# Redesigning a nanobody against ClpS

The target is the ATP-dependent Clp protease adapter protein ClpS, from Nocardiaceae.

Target sequence: MDGLSAREVVAASPQAVPAQTEAVAADESHDTPWVTIVWDDPVNLMHYVTYVFQKLFGYSKAKATELMMQVHSEGKAVVSSGERDAMENDVRRLHAAGLWATMQQDK

Starting nanobody, numbered sequentially along the chain: QWQLVESGGGLVQAGGSLRLSCTASGFTFSDLDFGWYRQTAGNEREWVALIWGDGDAYYADSVKGRFTISRDNAKNTVYLQMNSLKPEDTAVYYCTAENEEAVRSRAGKYWGQGTPVTVSS

This is the structural model for those sequences.
């Protein structure tokens, strides 16, 4: 599981043509990417958060530290972006690591 | 048995300087990442500075430009040079360390006993 960054997870084809009937109405655009957001959590240690970003996304230590600092100083950071299914997987893995994560469509 | 021992705290006038030291034993020093935290009475501990094993250093906004964290691997010691001290810097300062195993297992960080710093106006 450790050979590739999370960004190398092959996104499934777009959810089968969600175009014609939108069951969920507000603010969703099928043409824009989704983002994963990690939120500041007082129980998670700065070193651990940096480690998780390196492990899950294959970031350099410098990049992972930058994102961790953004979580700490700004309360949140965008840690990945891409297709909806890929971001759902990223949120799931972040939750399994004990981090507070959500996703939204980046407009 | 591991130990983190802080020293160098004390009373200083506003505008002055102090250098805190933290000596680590019972570890392979080069494998450790270090930090400094501080705590005032009745408040949560506040992160101050972090230094990775490779020497890259990071700071809280409240101390950036005034404090410098550094490490001397030959002496197994981490320093916090505190310049232009303000009364708001009054706190107990704690040295912390983590190795890769503790980080991966979420066993928590190792903490020193703390060294008090008082900045008088």
């Amino acid at each position: 599981m450790d050979g590739l960054s999370a960004r190398e997870v092959v996104a499934a084809s777009p959810q089968a043509v969600p175009a014609q009937t939108e069951a969920v109405a507000a603010d969703e655009s099928h043409d824009t990417p989704w983002v994963t957001i990690v939120w500041d959590d007082p129980v998670n240690l700065m070193h651990y958060v940096t480690y998780v970003f390196q492990k899950l996304f294959g970031y350099s230590k410098a990049k992972a530290t930058e994102l961790m600092m953004q979580v700490h100083s700004e309360g949140k950071a965008v840690v990945s972006s891409g297709e909806r299914d890929a971001m759902e997987n990223d949120v799931r893995r972040l939750h399994a690591a004990g981090l507070w994560a959500t996703m939204q469509q980046d407009k | 048995q591991w130990q983190l021992v802080e020293s160098g705290g004390g009373l200083v006038q506003a505008g002055g300087s102090l250098r805190l030291s933290c000596t680590a034993s019972g570890f392979t020093f080069s494998d450790l990442d270090f930090g400094w935290y501080r705590q005032t009475a009745g408040n949560e501990r506040e992160w101050v500075a972090l230094i990775w094993g490779d020497g890259d250093a990071y700071y809280a906004d409240s101390v950036k430009g005034r404090f410098t964290i550094s490490r001397d691997n030959a002496k197994n010691t981490v320093y916090l040079q505190m310049n232009s001290l303000k009364p708001e810097d009054t706190a107990v300062y704690y040295c912390t360390a983590e190795n890769e195993e503790a980080v991966r297992s979420r066993a928590g960080k190792y903490w020193g006993q703390g060294t008090p710093v008082t900045v008088s106006s």

All structures and outcomes here are computed, not measured.

## Round 1: W52R/E98R/K109P

In the nanobody's CDR2 loop, Trp52 rests against target His47, Thr50, Lys61, Thr65 and Met68, hydrogen-bonding to Thr65. In CDR3, Glu98 grazes target Leu45 and His47, and Lys109 grazes Leu45.

The thing to know about this trio is that it greatly weakens the predicted interaction. No reliable pose emerges, and the blame cannot be divided.

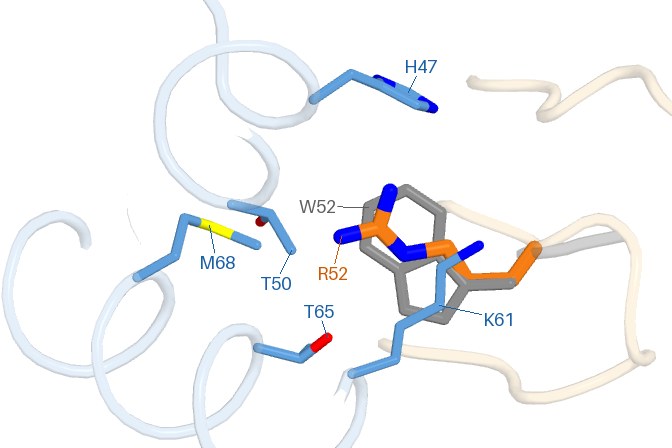
W52R overlaid on the earlier pose, with the old side chain gray, the new one orange, and target His47, Thr50, Lys61, Thr65 and Met68 blue. The close-ups each come from a single predicted structure, whose polar contacts are dashed; the description keeps to bonds found in a majority of the models.

## Round 2: W52Q/Y58H/R104F

Trp52 changes alongside CDR2's Tyr58, which touches target Thr65 and Met69, and CDR3's Arg104, which has no steady partner.

Computed against the starting design, the outcome is strongly negative for binding. The nanobody cannot be placed confidently, perhaps because it loses aromatic surface.

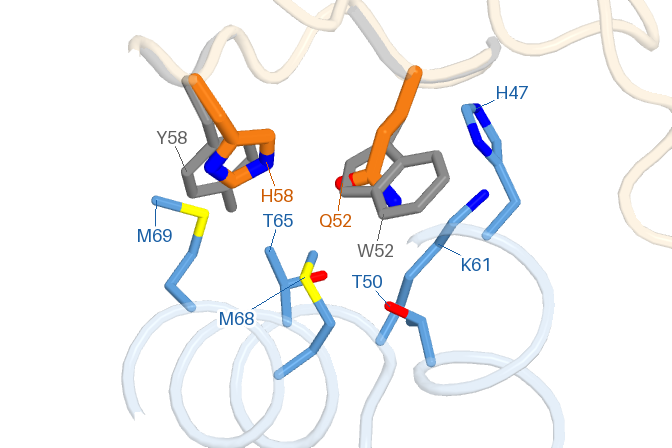
W52Q/Y58H overlaid on the earlier pose, near target His47, Thr65 and Met69.

## Round 3: N99D

Asn99 sits in CDR3 without consistently touching ClpS.

N99D, compared with the starting design, is predicted to enhance affinity, making this the current lead. The backbones of Asp99 and Ala102 now hydrogen-bond to target His47, and Ser105 pairs backbones with target Val43. This suggests aspartate helps by shaping the loop.

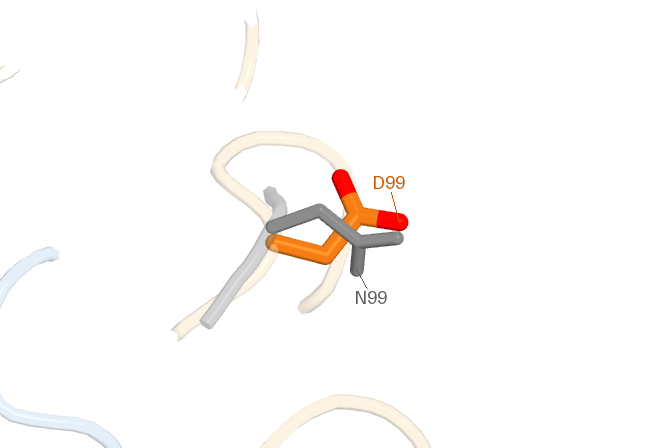
N99D, with the old nanobody overlaid on the new pose.

## Round 4: L50D/E98R/D99Y

CDR2's Leu50 brushes target Met46, Thr65, Met68 and Met69. Glu98 now lies against target Leu45 and Met46 and hydrogen-bonds to the backbones of Met46 and His47, while Asp99 bonds to His47.

Owing to these replacements, the modelled complex weakens sharply, with no dependable pose. Reversing Glu98's charge and putting an acid near methionines are both plausible causes.

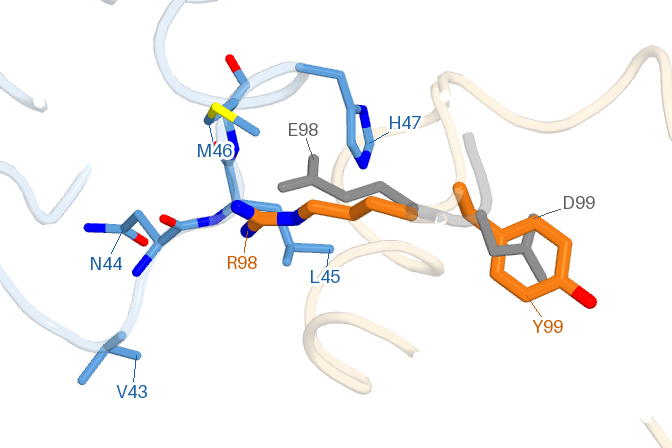
E98R/D99Y overlaid on the earlier pose, beside target Val43 through His47.

## Round 5: L50F/V103I/S105G

Leu50 makes only light contact. In CDR3, Val103 pairs backbones with target Leu45 and touches Tyr48, while Ser105 bonds to the backbones of target Pro42 and Val43.

This set makes predicted binding much weaker. Phe50 settles against target Met46 and Met69, but Ile103 and Gly105 disengage, and framework Tyr37 loses its bond to target His72. Added bulk or glycine's flexibility may unseat CDR3.

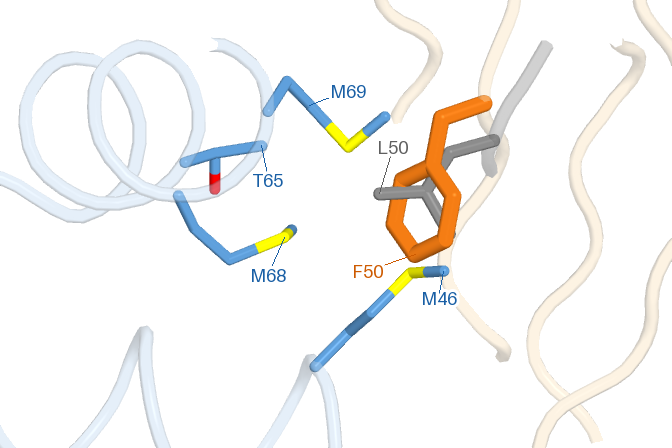
L50F with target Met46, Thr65, Met68 and Met69.

## Round 6: D54M/E98D/G108K

CDR2's Asp54 forms a salt bridge with target Lys61, Glu98 grips the target backbone, and CDR3's Gly108 grazes target Leu45.

When binding is modelled, this combination hurts it badly and yields no trustworthy pose. Methionine cannot keep the salt bridge, and aspartate may be too short to replace Glu98.

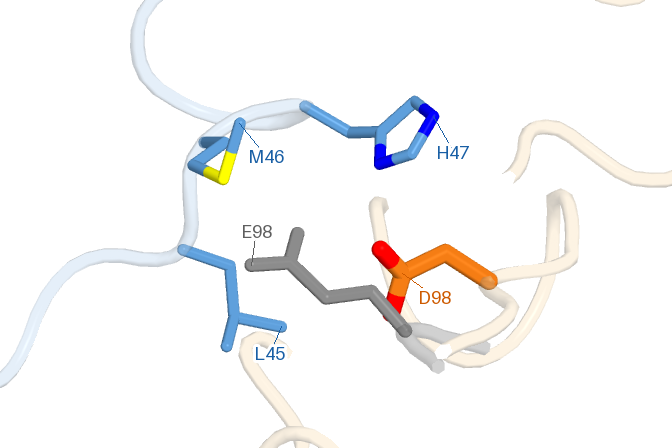
E98D with target Leu45, Met46 and His47.

## Round 7: K109L

In the current lead, Lys109 leans on target Leu45.

The thing to know about K109L is that it weakens the predicted interaction. Leucine keeps that contact, and CDR3 gains others with target His47 and Tyr48. However, Tyr37 loses its bond to target His72 and Glu98 its bond to target Met46, which may outweigh those gains.

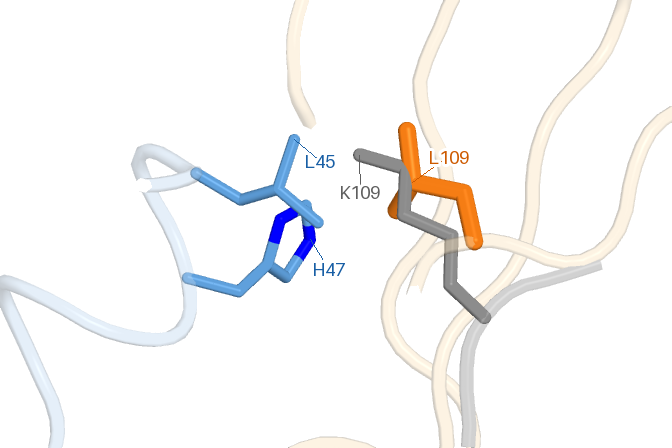
K109L near target Leu45 and His47, with the old nanobody overlaid on the new pose.

## Round 8: D99I

Asp99 bonds to target His47 through its own backbone.

Computed against the current lead, D99I is negative for binding. Ile99 merely skims target Leu45. Asp33 and Glu100 pick up target His47, but Ala102 lets it go and Val103 leaves target Tyr48. Again, aspartate seems to organize the loop.

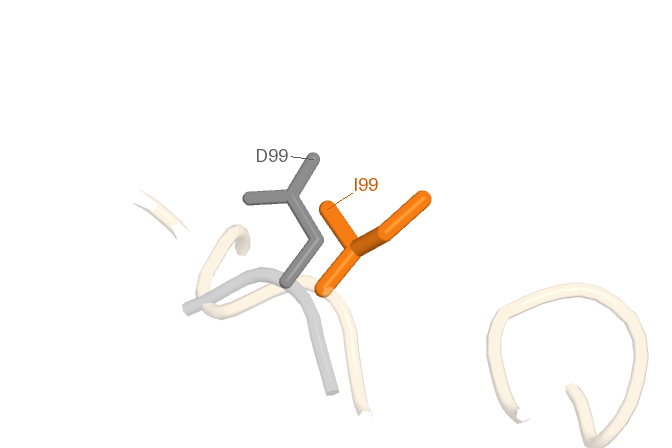
D99I in close-up.

## Round 9: E98I

Glu98, which bonds to the backbones of target Met46 and His47, now changes alone.

E98I, compared with the current lead, is predicted to reduce affinity severely. No convincing pose remains, probably because isoleucine's side chain cannot accept hydrogen bonds.

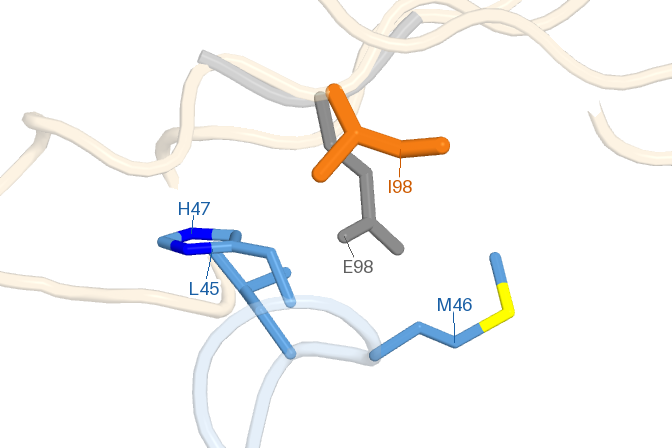
E98I overlaid on the earlier pose, with target Leu45, Met46 and His47.

## Round 10: E101R/A102K/S105A

Within CDR3, Glu101 has no stable contact, Ala102's backbone bonds to target His47, and Ser105 bonds to target Pro42 and Val43.

Owing to these replacements, the modelled complex strengthens, and all three carry forward. Arg101 stays free, Lys102 keeps the His47 bond, and Ala105 keeps Val43 but drops Pro42. The contacts do not explain the gain.

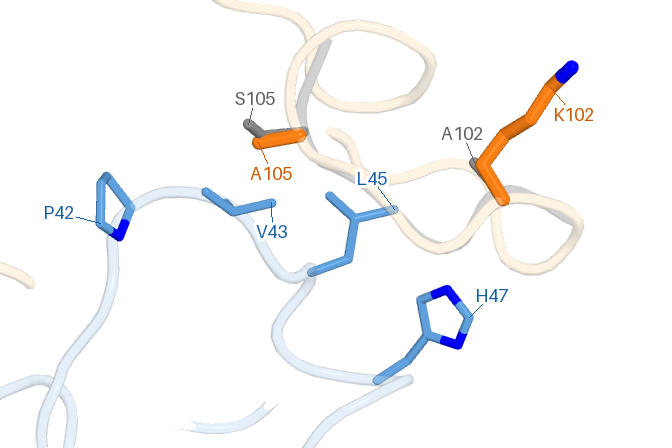
A102K/S105A with target Pro42, Val43, Leu45 and His47.

## Round 11: D99N/K102A/A105S

These reversions affect Asp99 and Lys102, whose backbones bond to target His47, and Ala105, paired with target Val43.

Reverting makes predicted binding weaker. Ala102 keeps its bond and Arg104 engages target Asn44, but Asn99 and Ser105 make only glancing contact, suggesting a less well-seated loop.

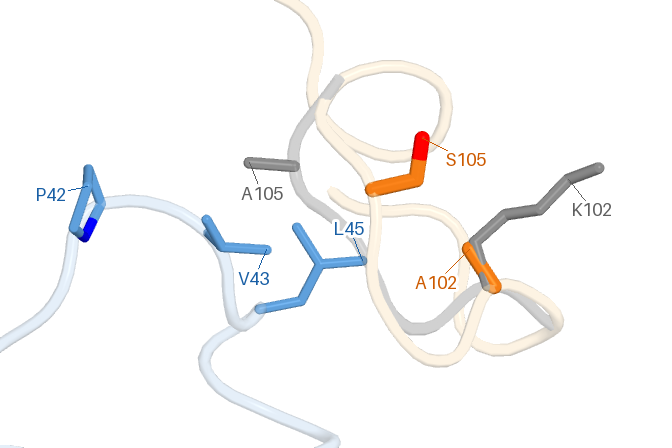
K102A/A105S with target Pro42, Val43 and Leu45.

## Round 12: Y59S/D99N/E100D

CDR2's Tyr59 brushes target Met69. Asp99 bonds to target His47, which Glu100 grazes.

Evaluated computationally, these replacements hurt binding considerably. Asp56 gains a salt bridge to target Lys61, but Ser59 loses touch, and positions 99, 102 and 103 lose their backbone bonds. Removing Asp99 probably contributes, though it is not isolated here.

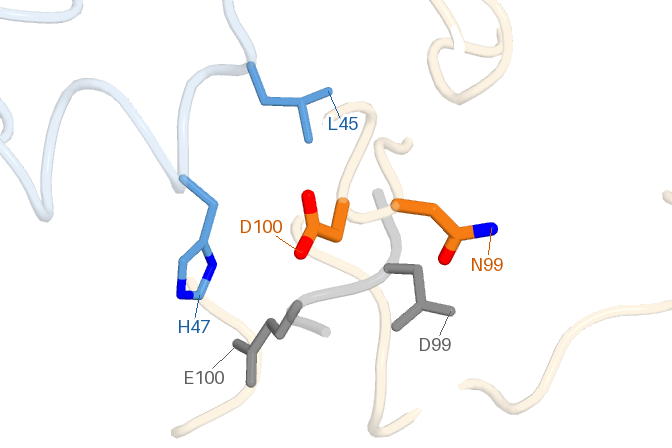
D99N/E100D with target Leu45 and His47.

## Round 13: E98L/D99T/V103Y

Together, Glu98, Asp99 and Val103 hold the target stretch from Leu45 to Tyr48.

The thing to know about this set is that it drastically weakens the predicted interaction. The pose becomes uncertain, as with every earlier replacement of Glu98.

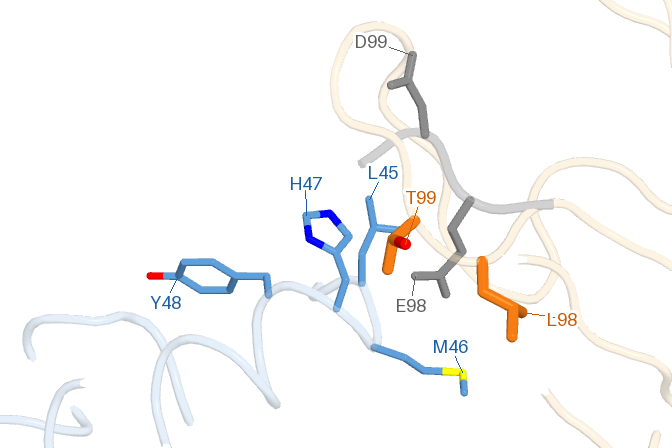
E98L/D99T overlaid on the earlier pose, beside target Leu45 through Tyr48.

## Round 14: W52Y

Trp52 spans target Met46, His47, Thr50, Lys61, Thr65 and Met68.

Computed against the current lead, W52Y comes out negative for binding. Tyr52 hydrogen-bonds to both threonines and Asp56 bridges to target Lys61, but the smaller ring gives up Met46, His47 and Met68. That lost packing likely costs more than the polar contacts return.

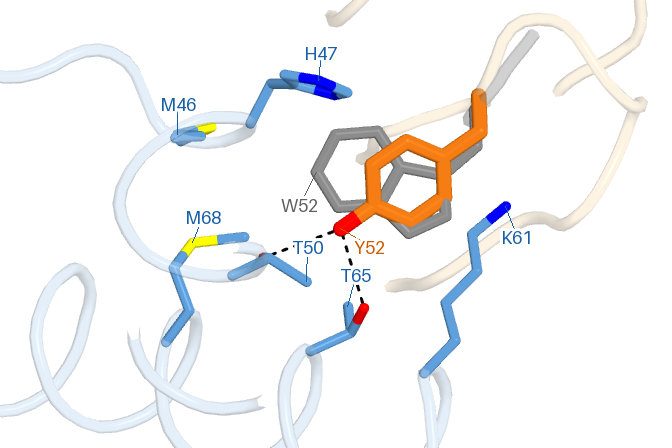
W52Y with target Met46, His47, Thr50, Lys61, Thr65 and Met68.

## Round 15: G53S

CDR2's Gly53 has no lasting target contact.

G53S is predicted to roughly preserve affinity, and the current lead stays. Glu100 gains a backbone bond to target His47, but Ser53 remains unengaged, which may explain the tolerance.

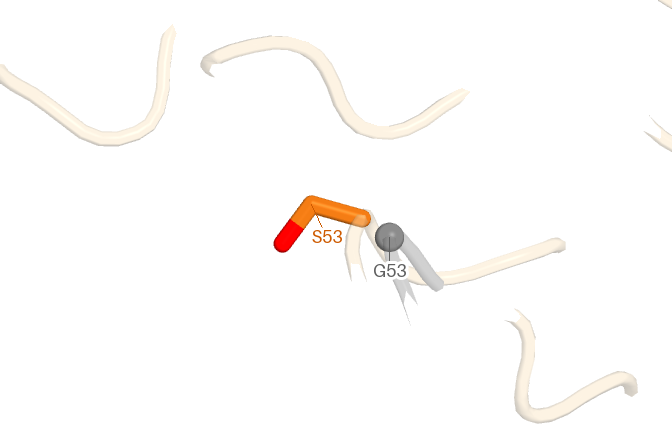
G53S in close-up.

## Round 16: D33L/Y58F/R104K

CDR1's Asp33 grazes target His47, Tyr58 rests on target Thr65 and Met69, and Arg104 touches target Val43.

Owing to this trio, the modelled complex weakens greatly. Leu33 meets target Met46 and His47, Phe58 trades target Met69 for Ala62, and Lys104 adds a bond to target Asn44. Trp52 loses target Met46 and Met68, perhaps crowded by Leu33, though the contacts hardly explain so large a drop.

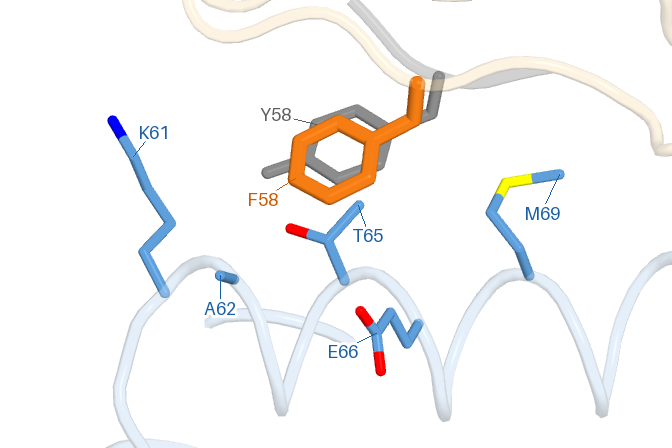
Y58F with target Lys61, Ala62, Thr65, Glu66 and Met69.

## Round 17: D33M/W52Y/K109L

Asp33 skims target His47, Trp52 covers the patch including target Met46 and Thr65, and Lys109 touches target Leu45.

This combination makes predicted binding stronger and is kept. Met33 lies against target Met46 and His47, Tyr52 bonds to target Thr50 and Thr65, and Leu109 reaches Met46. Leu50 and Asp56 also engage target Met69 and Lys61, respectively.

W52Y and K109L each fared worse alone, the latter in an earlier lead. Methionine may cover the surface that tryptophan vacates, letting tyrosine's hydrogen bonds pay off, but D33M is never tested separately.

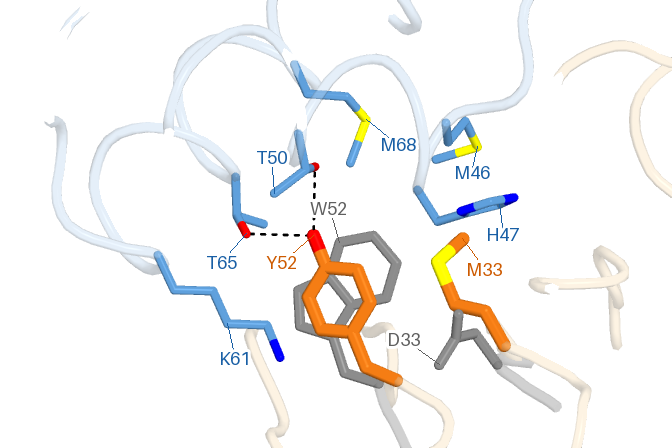
D33M/W52Y with target Met46, His47, Thr50, Lys61, Thr65 and Met68.

## The final design: D33M/W52Y/N99D/E101R/A102K/S105A/K109L

Round 17 gives the best design, with a confidently modelled interface and far better predicted binding than the start.

Final sequence: QWQLVESGGGLVQAGGSLRLSCTASGFTFSDLMFGWYRQTAGNEREWVALIYGDGDAYYADSVKGRFTISRDNAKNTVYLQMNSLKPEDTAVYYCTAEDERKVRARAGLYWGQGTPVTVSS

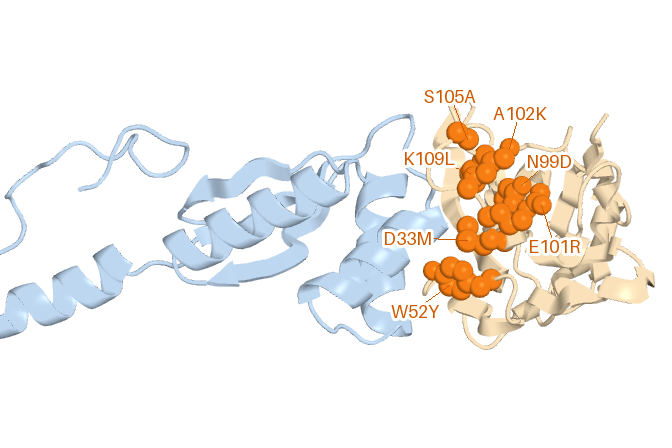
The final complex, with ClpS pale blue, the nanobody pale orange and the changed side chains as orange spheres.

## What ClpS wants from a binder

The predictions favor a CDR3 that hydrogen-bonds along target Val43 to His47. That means glutamate at nanobody position 98 to reach the target backbone, and aspartate at 99, apparently to position the backbones of residues 102, 103 and 105. Val103 also supplies a compact nonpolar contact with target Tyr48.

Against the target's helices, they favor aromatics at 52 and 58, with tyrosine preferred over tryptophan at 52 only alongside nonpolar Met33 and Leu109. In the final model, acidic Asp54 and Asp56 pair with target Lys61, Trp47 and Leu50 cover target Met69, and Tyr37 bonds to target His72.

They disfavor replacing Glu98 or Asp99, or shrinking Trp52 without covering target Met46 another way. Charged or polar non-aromatic residues at 52, and changes at 50, 58 or 103, also fare poorly, though they appear only in combinations.